# Fitting a nanobody around a tryptophan

On one helix of the target, a tryptophan offered its broad ring, with an arginine and an aspartate a turn away. The target was an activity-regulated cytoskeleton-associated protein-like sequence from Bacillus rossius redtenbacheri, possibly a single domain, and the binder was a nanobody.

Target: MTLPEFTGQAHEDPGKFTWTCRDRLTRFAVPLNEWTERVSERLRGSALDWWGMIGEFEMEWDDFVVRFEGRFDCARARAQCQRTLFCHPQAADEHVEMFIRNKVRLHRRLVPGGHIGAALGVVVELMVPELRLFLQSATGRGLEDFVQLAKEVDHDLRSLRRQRSYPAQR

Starting binder: QVQLQESGGGLVQAGGSLRLSCAASGTIISSFDVGWYRQAPGKERELVAGISRNGKIYYADSVKSRFTISRDNAKNTVYLQMNSLKPEDTAVYYCAAFLFTRKPTIYWGQGTQVTVSS

Predicted complex (target, then binder):
Amino acid sequence: MTLPEFTGQAHEDPGKFTWTCRDRLTRFAVPLNEWTERVSERLRGSALDWWGMIGEFEMEWDDFVVRFEGRFDCARARAQCQRTLFCHPQAADEHVEMFIRNKVRLHRRLVPGGHIGAALGVVVELMVPELRLFLQSATGRGLEDFVQLAKEVDHDLRSLRRQRSYPAQR
Amino acid sequence: QVQLQESGGGLVQAGGSLRLSCAASGTIISSFDVGWYRQAPGKERELVAGISRNGKIYYADSVKSRFTISRDNAKNTVYLQMNSLKPEDTAVYYCAAFLFTRKPTIYWGQGTQVTVSS
């Protein structure tokens, strides 16, 4: 039995995490008094830091869920998720596939039933400018097609930068 | 003695709507986390929507904005409103109530067939 991990990043849906955990723990007949401990072992990053500050060895599952949701799915957390979706551009060192997938996850968390084209529109507006130039007309593609195209464009642009590091004549 | 009875399934044209009901007897449904699951032929059963005891709601990505889960405590019933139905939504739909005691238990309904024709 494998439980998902949760790191506390804005693209991670807390509800998806807790529902997946309760489904798996119930299907594998894990006693309720072990649930908090087993789930806490899957916390990473800022979620692990949070648990280190408030965690109790014998915290009951219901108490864990209330505190977890209060930290990661409160109004402040959802507002931060919204800011991350619309206002945080691709970092210069951020891998393009991970950037796209994280933004799509954010959009899915915040905009129920949102069309993938709308999510990709947000992605394009926040990509590094070099990628945006080539991908701004591609938002009508499916997610996997868009990701593959973005990876190819990114690879080509990085190759061109390598060539421009040598004296290149028109 | 906990029993769950689904109803509201049937045949519907694509683009149509159905409302599924999960009525509980032998218990108070608001004491459970309740999920709607579906199983299409040849596929594994998957969670579609959930409503926790405190009213927190979850939807799978495939049904977001088209489906709405709700609970009516007076009627001891959990509903799944399904709008804008697609042929891909064709499945047997089950409600599940999660009992959180020392040994957690899932109570399943018998299932109700939803068929979406093109």

Numbering runs sequentially along each chain, with no antibody scheme. All structures and binding outcomes here were computed, and none was tested experimentally. Each mutant was compared with the template, the best design up to that point.

## 1. F100->S / I106->L

With F100->S / I106->L, the binder was expected to bind less tightly. In its CDR3 loop, F100 had rested against the target's R22, L32 and W35, and I106 against T26. The mutant had no reliable pose. Serine probably left that largely greasy patch uncovered, though leucine may have contributed.

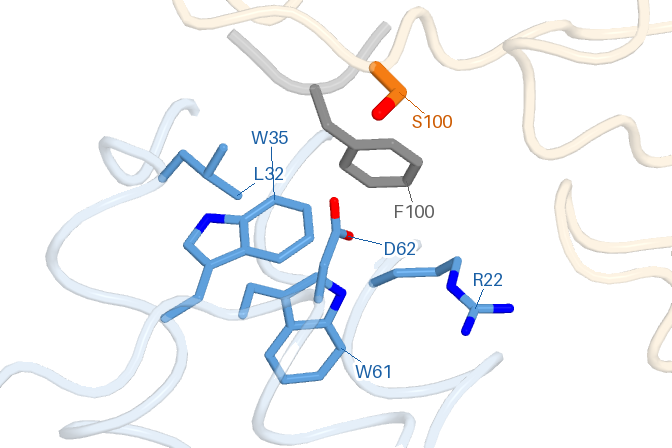
F100->S laid onto the template's pose near R22, L32 and W35, with the old side chain gray, the new one orange and target residues blue. In every panel, a dashed line is a polar contact in that particular model; the text counts only contacts that most of the models share.

## 2. F98->A / F100->Y

F98->A / F100->Y on the target: probable severe impairment. The binder's F98, also in CDR3, had spanned the target's W19, D23 and T26. Alanine removed that ring, while tyrosine added a hydroxyl to the other. No dependable pose emerged to separate their effects.

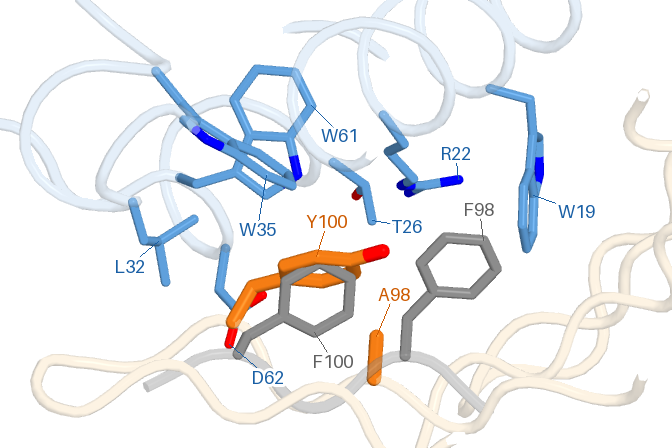
F98->A / F100->Y beside the target's W19, R22, T26, L32 and W35.

## 3. D33->Q / T105->F

Predicted binding verdict, D33->Q / T105->F in the binder: much worsened. D33 in CDR1 had touched the target's W19 and formed a salt bridge with R22, whereas T105 in CDR3 only grazed T26. The mutant could not be placed confidently. Neutral glutamine cannot form a salt bridge, a plausible cost, but the bulky phenylalanine was also suspect.

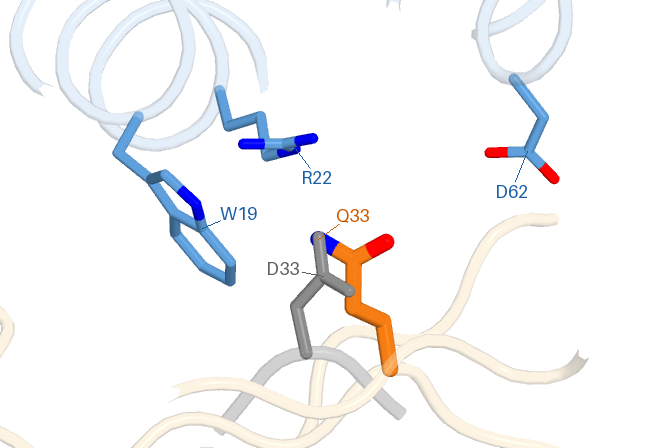
D33->Q beside the target's W19, R22 and D62.

## 4. F100->I / I106->Y

With F100->I / I106->Y, predicted binding was far weaker, and the pose uncertain. Isoleucine kept binder position 100 hydrophobic but lacked a flat face for the target's R22, L32 and W35. Tyrosine may also have been too large beside T26.

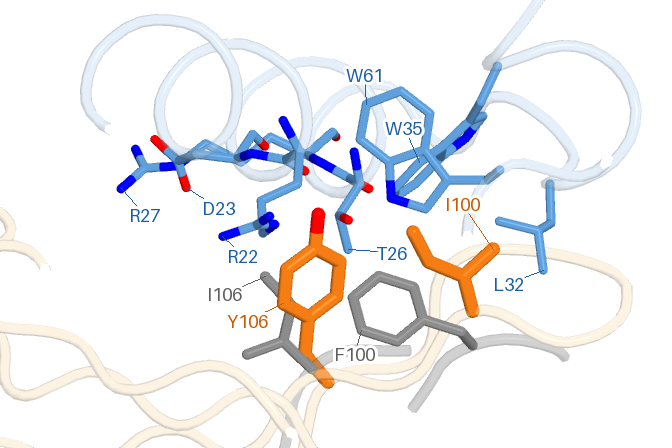
F100->I / I106->Y laid onto the template's pose near the target's R22, T26, L32 and W35.

## 5. S52->R / Y58->F

S52->R / Y58->F on the target: probable wash. In CDR2, S52 had only brushed the target's W19. Arginine reached W19 and V65 and paired with E69, but came near the like-charged R22. F58 kept the tyrosine's contacts with K16 and W19 while losing G15.

The pose shifted, pulling the binder's F98 off W19 and T26. Gains and losses apparently cancelled, and the template stayed.

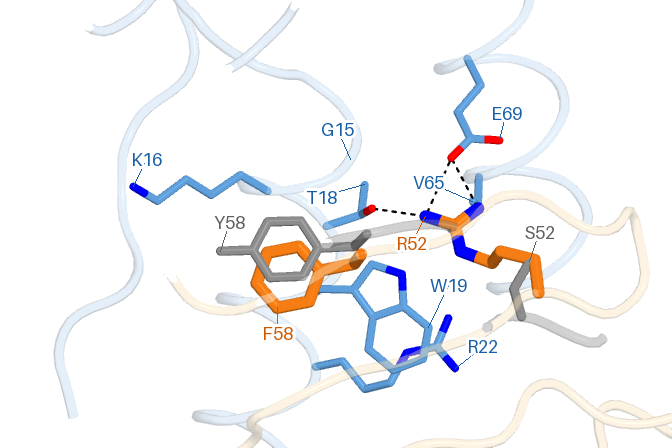
S52->R / Y58->F among the target's K16, W19, R22, V65 and E69.

## 6. R102->Q / I106->F

Computed binding verdict, R102->Q / I106->F in the binder: sharply worsened. R102 in CDR3 had made a backbone-to-backbone hydrogen bond with the target's L32, which glutamine could in principle keep. Phenylalanine might have crowded T26, but without a credible pose the blame was unassigned.

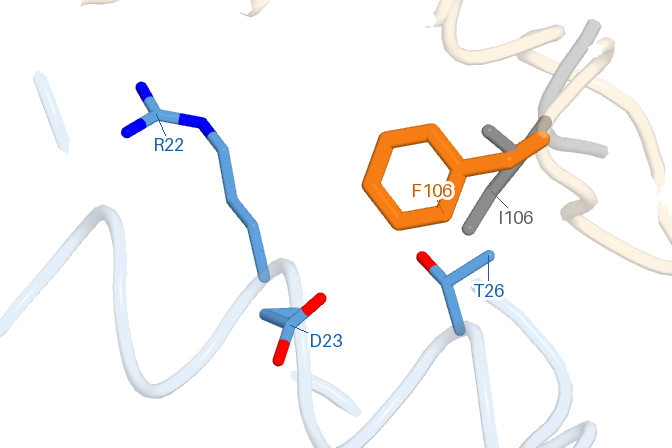
I106->F near the target's R22, D23 and T26.

## 7. D33->Y / F100->Y

With D33->Y / F100->Y, the binder was expected to bind far less tightly. No convincing pose was found. Position 100 stayed aromatic, while position 33 swapped the small acid that had paired with the target's R22 for a large neutral ring. The lost charge was again a possible cause.

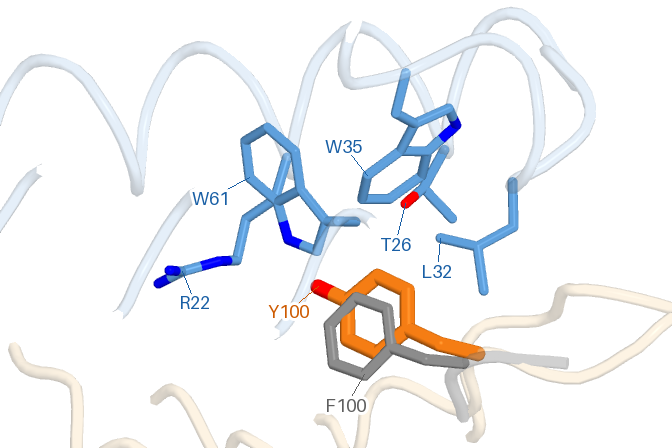
F100->Y laid onto the template's pose near the target's R22, L32 and W35.

## 8. S52->F / R102->K

S52->F / R102->K on the target: probable heavy impairment, with no trustworthy pose. Lysine preserved the charge at binder position 102, where the contact with L32 had used the backbone. Arginine had been accommodated at 52, so a rigid ring perhaps fitted less easily beside the target's W19, although neither edit was isolated.

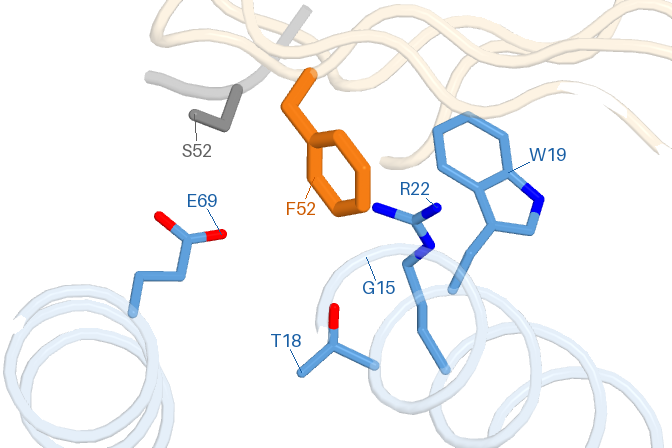
S52->F near the target's W19, R22 and E69.

## 9. Y58->G

Predicted binding verdict, Y58->G in the binder: greatly worsened. The tyrosine had covered the target's G15, K16 and W19, and glycine left no side chain to do so. The pose became unreliable, suggesting that this template depended on the ring.

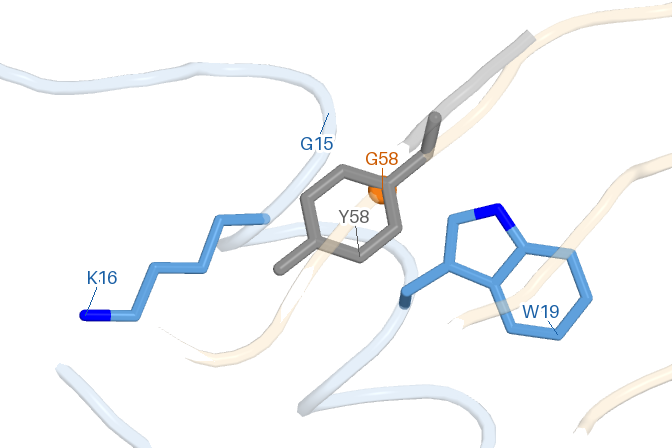
Y58->G beside the target's G15, K16 and W19.

## 10. K103->T

With K103->T, the binder was expected to bind more tightly, and this mutant became the template. Neither residue at this CDR3 position touched the target consistently. Elsewhere, the binder's framework K64 gained a hydrogen bond to the backbone of the target's R109. Direct contacts did not explain the gain, though a β-branched threonine might have steadied the loop.

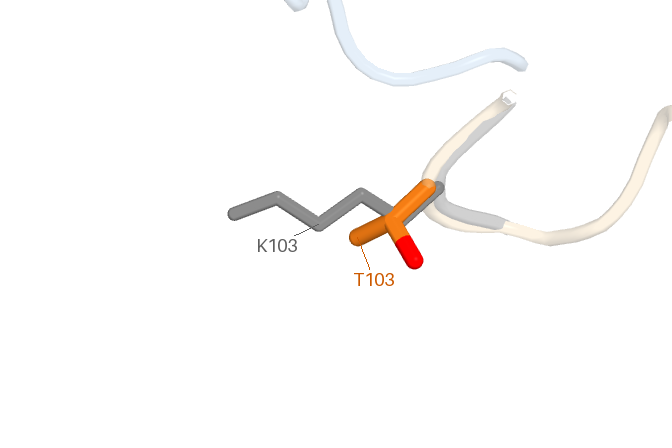
K103->T, with no target residue close enough to be drawn.

## 11. F98->L / R102->F

F98->L / R102->F on the target: probable major impairment. In the new template, F98 had touched the target's W19, R22 and D23, but leucine reached only R22. F102 kept the backbone bond to L32 and added contact with N33, while the binder's K64 lost its bond to R109. The smaller side chain at 98 seemed the likelier cause.

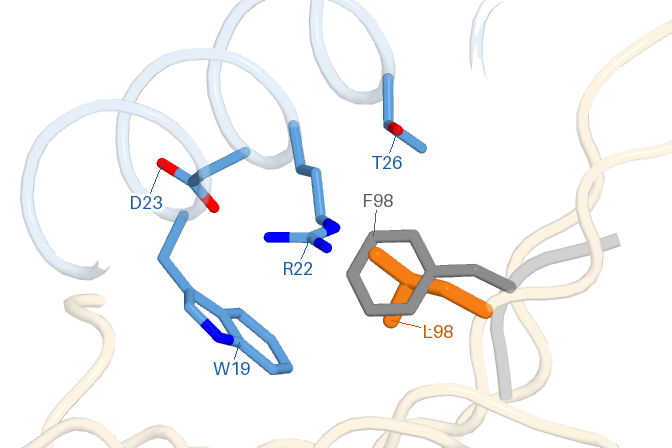
F98->L beside the target's W19, R22, D23 and T26.

## 12. K56->N

Modelled binding verdict, K56->N in the binder: much worsened. This CDR2 lysine had leaned on the target's E69 and formed a salt bridge with D73. Asparagine still touched E69 and hydrogen-bonded to it, but gave up the charge pair. The binder's F98 also left D23, and K64 left R109. In this setting, the new bond apparently could not cover those losses.

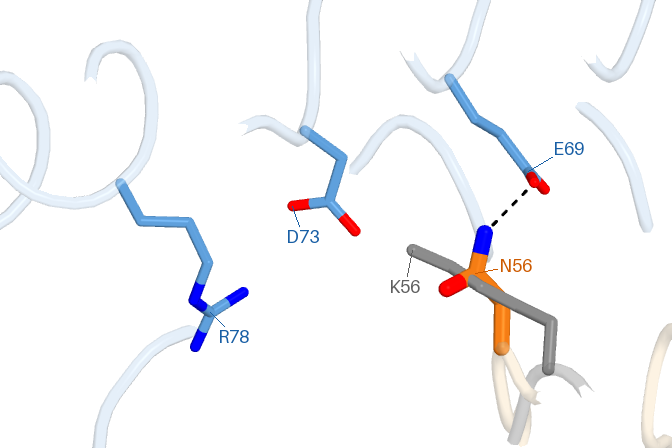
K56->N near the target's E69, D73 and R78.

## 13. Y58->Q / I106->E

With Y58->Q / I106->E, predicted binding was far weaker. Of the tyrosine's three target partners, glutamine kept only W19. Position 106 moved from T26 to L32, a greasy neighbour for a charged glutamate. The pose shifted, and the binder's D33 lost contact with W19. A new salt bridge from its framework E44 to the target's R27 evidently did not compensate.

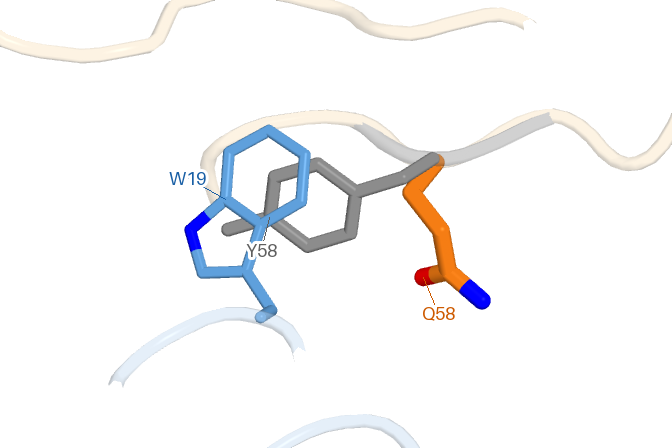
Y58->Q beside the target's W19, with the old binder laid onto the new pose.

## 14. F98->W / F100->Y

F98->W / F100->Y on the target: probable improvement. W98 kept the target's W19 and R22, and traded D23 for packing and a hydrogen bond with T26. Y100 stayed against L32 and W35 and now hydrogen-bonded to R22. The binder's Y37 also engaged D23, and T103 reached A29.

Rings bearing polar groups seemed to suit this mixed surface, though the credit belonged to the pair. Both were carried forward. F100->Y had appeared in two poor mutants, which pointed suspicion at its partners there.

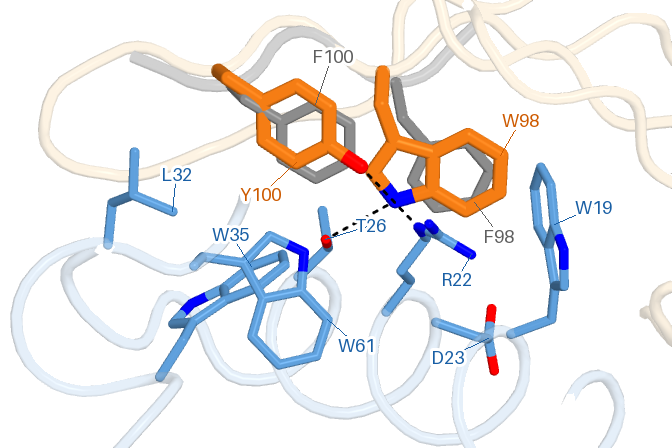
F98->W / F100->Y among the target's W19, R22, T26, L32 and W35.

## 15. W98->L / T103->N

Predicted binding verdict, W98->L / T103->N in the binder: sharply worsened. The template's W98 had engaged the target's W19, R22 and T26, and T103 had touched A29. The mutant had no dependable pose. Leucine offered neither a ring nor a hydrogen-bond donor on its side chain, though asparagine could also have unsettled the loop.

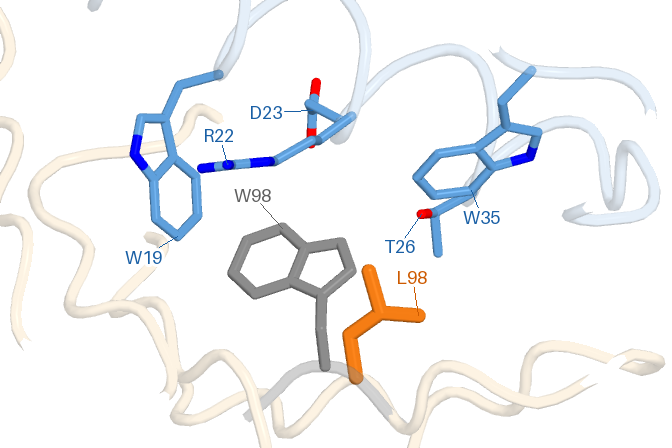
W98->L beside the target's W19, R22 and T26.

## 16. K56->N / Y58->G

With K56->N / Y58->G, the binder was expected to bind more tightly, and both edits were kept. Position 56 gave up its salt bridge and hydrogen bond with the target's D73. Instead, N56 lay against E69 and bonded to W19 through its own backbone. G58 only skimmed G15, K16 and W19, but the binder's framework gained contacts: D61 formed a salt bridge with K16, and L47 reached D23.

Each edit alone had fared very badly on an earlier template. Removing the ring perhaps let CDR2 and the framework settle closer, but the pairing and the altered CDR3 could not be told apart as causes.

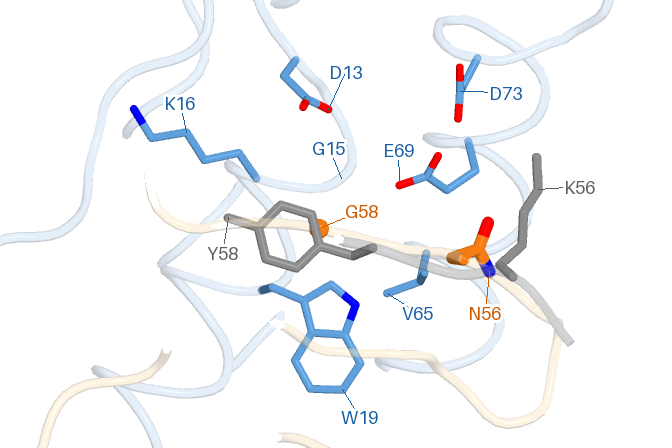
K56->N / Y58->G among the target's G15, K16, W19, E69 and D73.

## What the target wanted

The best design carried K56->N / Y58->G / F98->W / F100->Y / K103->T. It had a confidently modelled interface and was predicted to bind far better than the start.

Final binder: QVQLQESGGGLVQAGGSLRLSCAASGTIISSFDVGWYRQAPGKERELVAGISRNGNIGYADSVKSRFTISRDNAKNTVYLQMNSLKPEDTAVYYCAAWLYTRTPTIYWGQGTQVTVSS

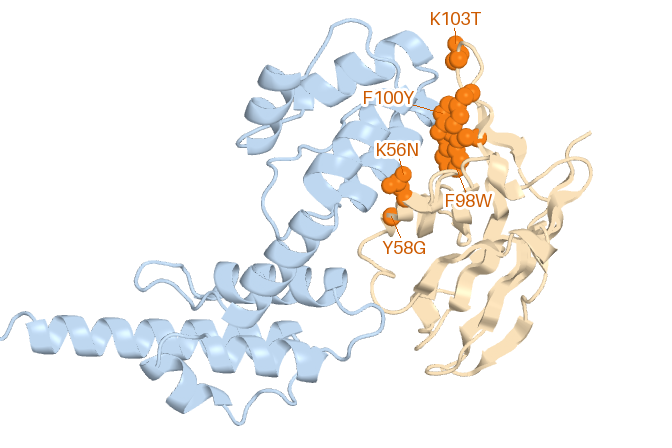
The final complex, with the target pale blue, the binder pale orange and side chains that differ from the start as orange spheres.

The predictions favored aromatic residues at binder positions 98 and 100, covering the target's W19, R22, L32 and W35, with tryptophan and tyrosine together adding hydrogen bonds. They also favored threonine at 103 and keeping aspartate at 33 opposite R22 and isoleucine at 106 against T26. Around that core, the binder's R53, D61 and K64 paired with the target's oppositely charged D62, K16 and D13, and the backbone at 102 bonded to L32.

The predictions argued against dropping either CDR3 ring, neutralizing position 33 or replacing I106, although each was tried only alongside another edit. Positions 56 and 58 depended on context: asparagine and glycine were favored together on the reworked CDR3, and disfavored singly on earlier templates.